Engineer: Which surface of the target does this binder cover?

Analyst: A largely helical face of a Planctomycetia protein containing an RNA polymerase sigma factor 70 region 4 type 2 domain. It mixes hydrophobic side chains with arginines and exposed backbone. The structures and binding changes here are all predictions, not measurements.

Engineer: The target sequence is: MTPEMLANLISAHAAPLVLFARQWCALPDDVVQEAFVQLHLQQPPPDDPVAWLYRVVRNRAVSASRSDRRRRDRESRRAVDAGWFQPAPDGDRLDRIAAMDALQELPLPEREIIIAHLWGGLTFAQIGGLVDCSAATAFRRYQTALQQLRTRLGVSCPNSN

The starting design, a 94-residue minibinder, is: MEILEIFFYFQIYLTINLIDFAEEDDISDEEVQKLAEEAQKAFHKSVNEELEEKKDDDDDDDDDIIAAFYKAFKKSFRKIKNYFKKRREAAEKK

Here is the predicted structure of the unmutated complex.
Amino acid sequence: MTPEMLANLISAHAAPLVLFARQWCALPDDVVQEAFVQLHLQQPPPDDPVAWLYRVVRNRAVSASRSDRRRRDRESRRAVDAGWFQPAPDGDRLDRIAAMDALQELPLPEREIIIAHLWGGLTFAQIGGLVDCSAATAFRRYQTALQQLRTRLGVSCPNSN
Amino acid sequence: MEILEIFFYFQIYLTINLIDFAEEDDISDEEVQKLAEEAQKAFHKSVNEELEEKKDDDDDDDDDIIAAFYKAFKKSFRKIKNYFKKRREAAEKK
């Protein structure tokens, strides 16, 4: 993989990958940085670098979250509800928070599909590979998640029965 | 973060309406899936085009980025509506 190709992938995908990793772990930047290092070293280079990055990031973020959870349980019984955007939106605005609150209310499996498709640009075949289901199942989960978001966001729809 | 939320809102709105139109026309789930993927790509492309057309020397604030999102949204929404209008017209000729 050329340095130019790697730089283009970082420029296009680092931010969506950080958002994705934040769904599991407290230090998503570290997880994403390590994934790009491993992509650079991968021989042979993966046929689909974006799907590969999402797989590696997901696996590492899930692993990191398990370690974080055990440490927090040992330190305190205090539950800290860390929303996936909470560190970023300190200035809590109602209109801004309403859209993020709706997303946070989704179960994590559906939330990751929304993020992977809408921001990551993954096809539903790629998402199926990521979460170990068929493309058709990934799409049906996506549709279900969108219906939940529609209700909370008040998004109008055409006349339907 | 406000920018990210607004971008996300437009994407959700576009996709929900596309799926609703497709359900009204009894389009197969496989075809709706492909249309959703194409719409996501088209919206991102349109956003990137609008942002590049707004090359200012100033450090533009969030309002210019939001205006680009809205213009891209209007283009994408119009394309979706026109697609289903043409599809219905073609079906009526048969």

After p.Thr15Gly/p.Glu24Lys, is the binder predicted to bind more or less avidly?

Analyst: More avidly, it seems, so this mutant becomes the current lead. In the binder's first helix, Thr15 rests against target Tyr142 and Leu146, which glycine only grazes. Lys24 makes no lasting contact. Removing bulk may help the helix settle, but the contacts don't explain the gain.

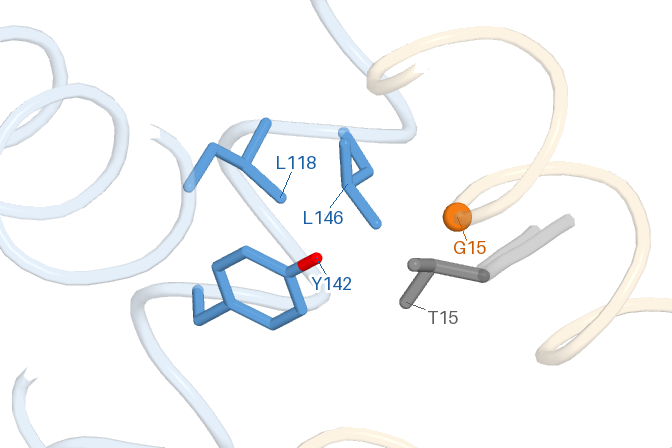
Edit p.Thr15Gly near target Leu118, Tyr142 and Leu146, with the old side chain gray, the new one orange and target residues blue. Each close-up shows one of several predicted models, with close polar atoms joined by dashes; a bond that most other predictions lack is treated as absent in the text.

Engineer: Rate p.Val32Tyr/p.Glu37Tyr by the prediction: helps, hurts, or neutral?

Analyst: Hurts badly, and no reliable bound arrangement emerges. Both sites are in the binder's second helix. In the current lead, Val32 meets target Phe139, while Glu37 lies against Thr123 and Phe124 and hydrogen-bonds to the Phe124 backbone. The rings may crowd this face, and the bond may be lost.

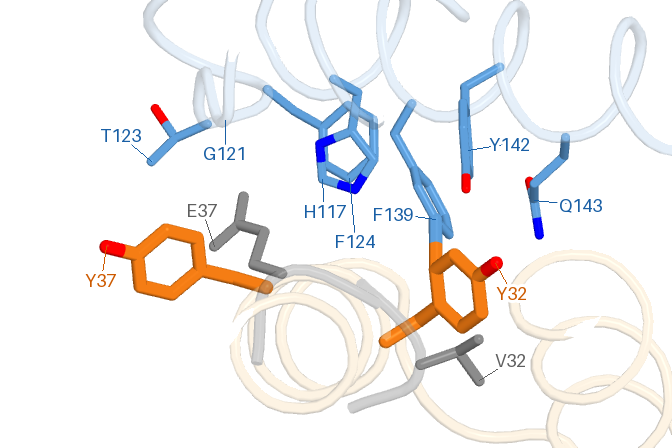
Edits p.Val32Tyr/p.Glu37Tyr with target Thr123, Phe124 and Phe139.

Engineer: Is p.Glu2Asp/p.Phe8Tyr/p.Ala36Leu expected to make this a weaker binder?

Analyst: Yes, far weaker, with no dependable placement on the target. Binder Phe8 normally nestles among target Leu19, Met100, Leu103 and Trp119, an oily setting for tyrosine's hydroxyl. Binder Ala36 skims His117, Phe124 and Phe139, where leucine may not fit. Glu2 has no steady partner, but blame can't be assigned.

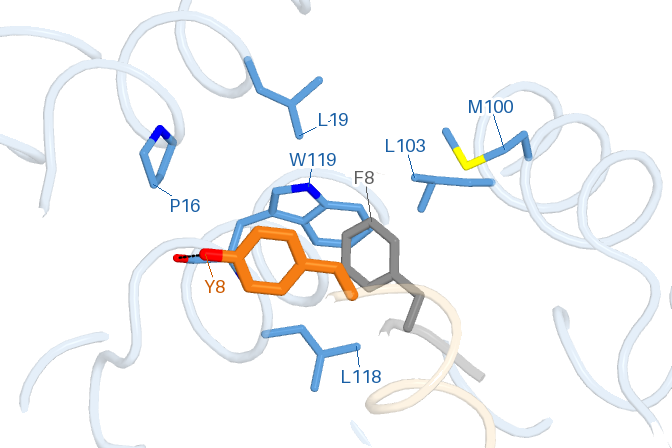
Edit p.Phe8Tyr among target Leu19, Met100, Leu103 and Trp119.

Engineer: Does the p.Phe8Ile/p.Ile12Lys mutant bind less well than the current lead in the model?

Analyst: Yes, much less well, and its position on the target is uncertain. Isoleucine lacks the broad ring that binder Phe8 offers its pocket. One helical turn along, lysine puts a charge where Ile12 touches target Leu149. Either could spoil the hydrophobic contact.

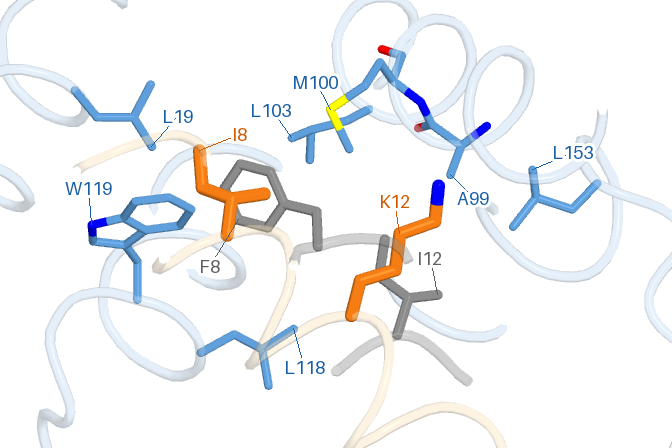
Edits p.Phe8Ile/p.Ile12Lys, overlaid on the earlier design's pose, with target Met100, Leu103, Trp119 and Leu153.

Engineer: Tell me whether p.Tyr9Val/p.Ala36Ile leaves predicted binding better or worse than the current lead's.

Analyst: Worse. Binder Tyr9 lies along target Asp95, Arg96 and Ala99, whereas valine meets Leu94 and Arg96. Binder Ile36 presses against His117, Phe124, Phe139 and Tyr142. The binder shifts, and its Phe8 loses target Leu19, so the extra bulk may displace it more than anchor it.

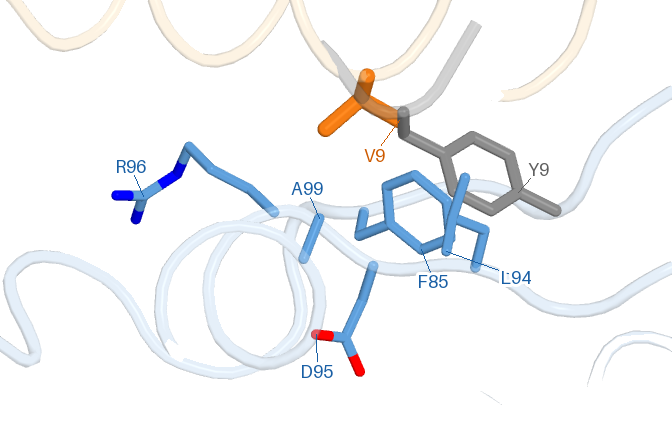
Edit p.Tyr9Val beside target Leu94, Asp95, Arg96 and Ala99.

Engineer: After p.Tyr9Arg/p.Val32Ala/p.Gln33Leu, is the modelled binding more or less avid?

Analyst: More avid, and all three edits enter the current lead. Binder Arg9 trades tyrosine's contacts for a hydrogen bond to the target's Ile97 backbone, and binder Glu5 gains one to the Met100 backbone. Ala32 still touches target Phe139, while Leu33 adds Ala135 to glutamine's partners, Phe124 and Phe139. This mutant can't show which change matters most.

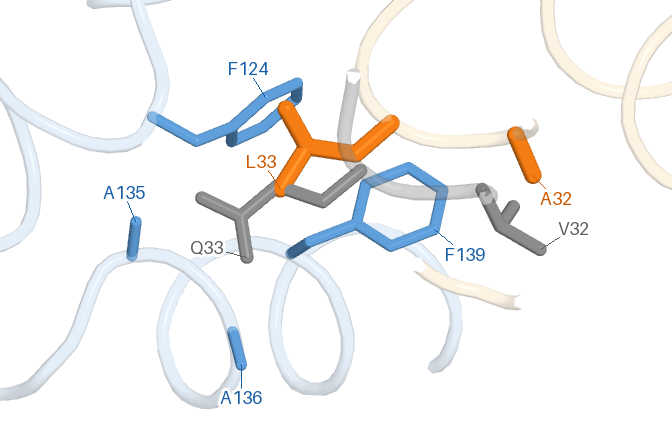
Edits p.Val32Ala/p.Gln33Leu with target Phe124, Ala135 and Phe139.

Engineer: How does p.Met1Val/p.Tyr70Trp/p.Lys74Met rate in the prediction: helps, hurts, or neutral?

Analyst: Hurts. Val1, at the binder's tip, finds target Phe85 and Gln86, where methionine has no steady contact. Positions 70 and 74, in its third helix, have none before or after. Binder Glu5, however, loses its hydrogen bonds to the backbone of target Ala99 and Met100, which may outweigh the new contact.

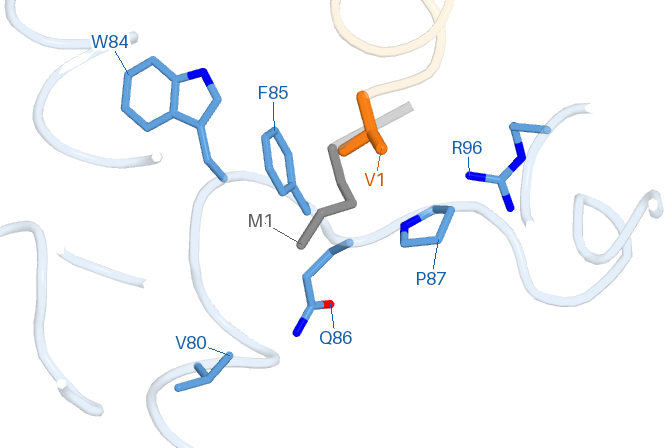
Edit p.Met1Val near target Phe85 and Gln86.

Engineer: Does p.Glu2Met/p.Arg9Asn/p.Glu37Asp weaken the predicted binding?

Analyst: Yes, it does. Binder Asp37 preserves glutamate's contacts, including the bond to target Phe124, and position 2 stays unengaged. Asn9 touches target Ser156 instead of bonding to the Ile97 backbone, and binder Glu5 again loses its backbone bonds. Arginine's reach may help secure this end of the helix.

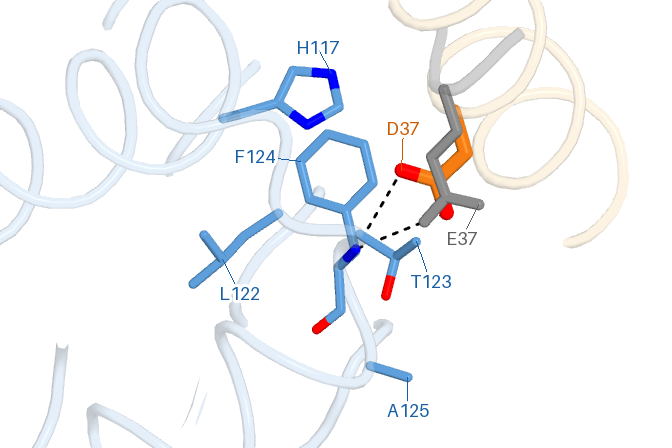
Edit p.Glu37Asp beside target Thr123 and Phe124.

Engineer: Is the p.Asp20Glu/p.Phe73Tyr mutant expected to bind less well than the current lead?

Analyst: No, about as well, so the lead stays. Binder Glu20 keeps aspartate's salt bridge to target Arg150 and also leans against it, while position 73 has no stable contact either way. Either acid seems able to reach that arginine.

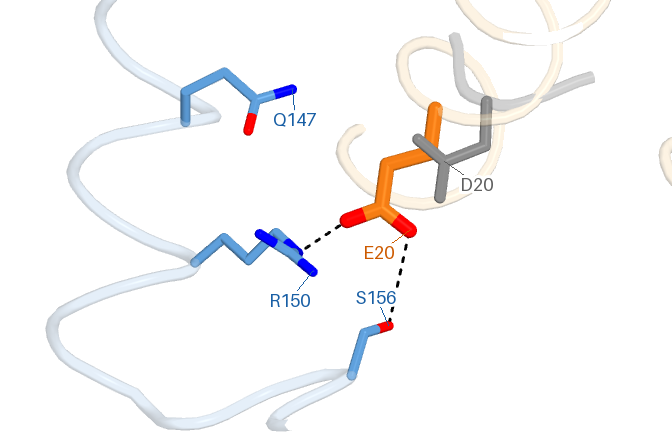
Edit p.Asp20Glu with target Gln147, Arg150 and Ser156.

Engineer: Tell me whether p.Ile12Leu/p.Gln40Ile comes out better or worse in computed binding.

Analyst: Worse. Binder Leu12 keeps target Leu149 but exchanges Leu153 for Leu118. Ile40 touches His117 and Leu118, yet its side chain cannot hydrogen-bond to their backbone as glutamine does. Binder Glu5 loses its backbone bonds too. Changed shape and lost polarity are both plausible costs.

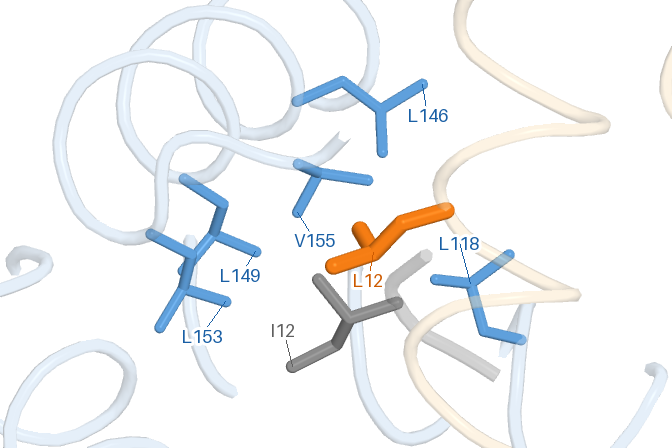
Edit p.Ile12Leu among target Leu118, Leu149 and Leu153.

Engineer: After p.Glu2Phe/p.Phe8Lys/p.Glu37Gln, should we expect more or less avid binding?

Analyst: Far less avid, it seems. Of Phe8's target partners, now Ala99, Leu103, Ile114 and Trp119, lysine retains only Trp119. The binder shifts, and its Leu4 loses Trp119. Gln37 keeps glutamate's contacts and Phe2 merely brushes target Gln86, so suspicion falls on replacing the ring with a charge in a hydrophobic pocket.

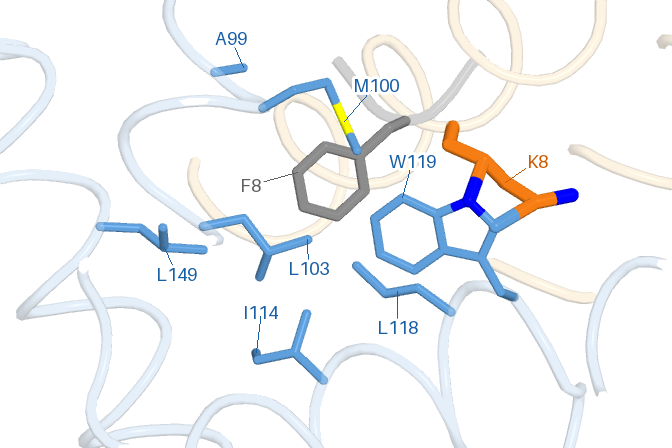
Edit p.Phe8Lys with target Ala99, Leu103, Ile114 and Trp119.

Engineer: Rate the predicted effect of p.Glu37Trp/p.Gln40Tyr/p.Ile66Leu: helps, hurts, or neutral?

Analyst: Hurts greatly, leaving no trustworthy model of the complex. In the current lead, binder Glu37 bonds to the backbone of target Phe124, and Gln40 to that of His117 and Leu118. Large rings probably fit poorly so close to the main chain. Binder Ile66 has no regular target contact to lose.

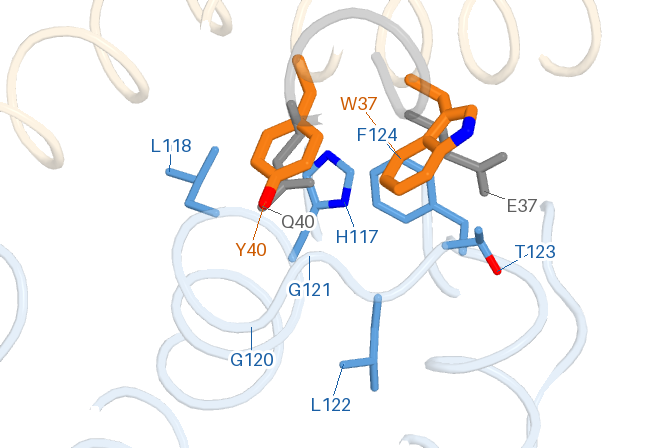
Edits p.Glu37Trp/p.Gln40Tyr with target His117, Leu118, Thr123 and Phe124.

Engineer: Does p.Ile12Ala/p.Ile66Leu make this a weaker binder in the model?

Analyst: Yes, weaker. Binder Ile12 sits against target Leu149 and Leu153, but alanine just grazes Leu118 and Leu153. Binder Leu4 loses target Trp119, and Glu5 loses its backbone bonds. Alanine likely underfills the site, though position 66, which stays clear of the target, could affect the binder's fold.

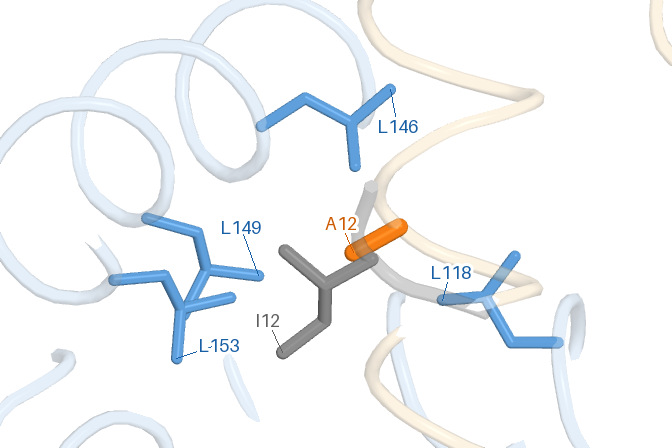
Edit p.Ile12Ala among target Leu118, Leu149 and Leu153.

Engineer: Is the p.Tyr13Val/p.Leu33Gln mutant predicted to bind less well than the current lead?

Analyst: No, roughly as well, and neither edit is kept. Binder Val13 touches target Val155, where the lead's tyrosine has no steady contact. Gln33 gives up Ala135 but keeps Phe124 and Phe139. Unless the edits offset each other, leucine probably contributes little to the earlier gain.

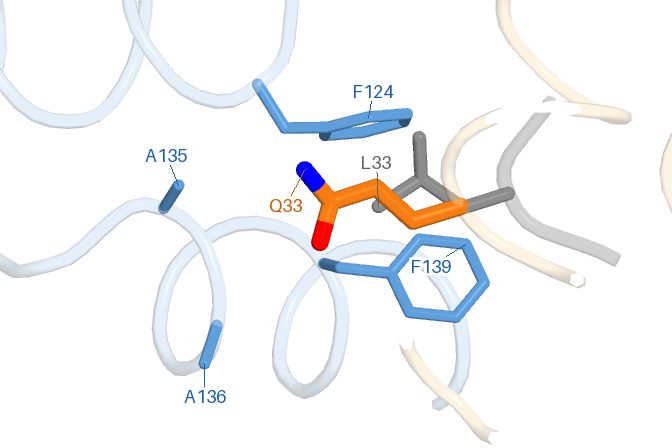
Edit p.Leu33Gln beside target Phe124, Ala135 and Phe139.

Engineer: Tell me whether p.Gln11Ala/p.Gln40Ser leaves expected binding better or worse.

Analyst: Better, making this the current lead. Both binder glutamines bond to the target's Leu118 backbone, and those bonds go. Ala11 still touches Leu118, and Ser40 hydrogen-bonds to His117. Binder Phe7 now reaches target Leu118, Phe8 reaches Ile115, and Ile19 reaches Phe139. Together, the smaller side chains may let the helices sit closer.

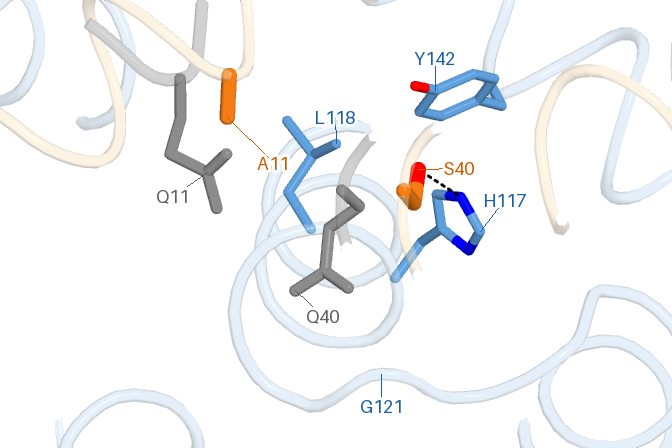
Edits p.Gln11Ala/p.Gln40Ser with target His117 and Leu118.

Engineer: After p.Phe7Leu/p.Asp29Trp/p.Phe77His, does the model show more or less avid binding?

Analyst: Much less avid. Binder Phe7 covers target Leu118 and Trp119, whereas leucine scarcely reaches Trp119. Trp29 meets Ala136 in place of aspartate's faint contact with Phe139 and Arg140, and His77 loses a light touch on Cys157. Binder Leu4 also leaves target Leu19 and Met100. A loosened hydrophobic cluster is plausible, but no edit is isolated.

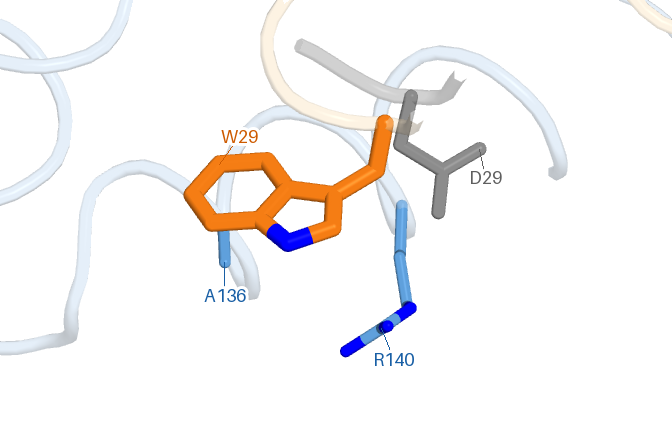
Edit p.Asp29Trp near target Ala136 and Arg140.

Engineer: Rate p.Ile6Thr/p.Asp29Glu on predicted binding: helps, hurts, or neutral?

Analyst: Neutral, so the current lead stands. The longer binder Glu29 lies against target Phe139 and forms a salt bridge with Arg140, while position 6 remains unengaged. Binder Phe8 loses Leu118 and Ala36 loses Phe139. Those losses may cancel the bridge, or the bridge may simply be worth little.

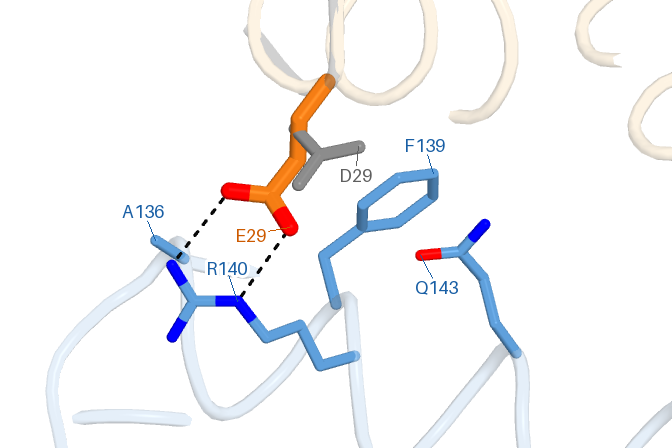
Edit p.Asp29Glu with target Phe139 and Arg140.

Engineer: Which design comes out best overall?

Analyst: The one carrying p.Tyr9Arg/p.Gln11Ala/p.Thr15Gly/p.Glu24Lys/p.Val32Ala/p.Gln33Leu/p.Gln40Ser. It is predicted to bind far better than the start, with a confidently modelled interface. Its sequence is: MEILEIFFRFAIYLGINLIDFAEKDDISDEEALKLAEEASKAFHKSVNEELEEKKDDDDDDDDDIIAAFYKAFKKSFRKIKNYFKKRREAAEKK

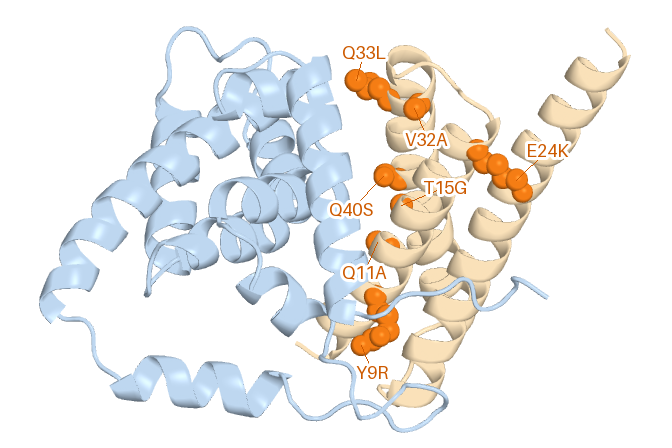
The whole final complex, with the target pale blue, the binder pale orange and side chains that differ from the start as orange spheres.

Engineer: So what does this target want from a binder?

Analyst: The predictions favor a hydrophobic first helix. Binder Leu4, Phe7 and especially Phe8 cover the patch formed by target Leu19, Met100, Leu103, Leu118 and Trp119. Ile12 meets target Leu149 and Leu153, and Ile16 meets Leu146 and Val155. On the second helix, Ala32, Leu33 and Ala36 gather around target Phe139.

Polar groups secure the edges: binder Glu5 at the backbone of target Ala99 and Met100, Glu37 at that of Phe124, His44 at that of Leu118, and either acid at position 20 opposite Arg150. The best design also has arginine at 9, small residues at 11 and 15, and serine at 40 facing target His117, though each arrives alongside other edits.

The predictions argue against replacing binder Phe7, Phe8 or Ile12, particularly with a charge at 8 or 12. They also discourage bulk at 36, aromatic rings at 32, 37 or 40, and new contacts that come at the expense of Glu5's backbone bonds.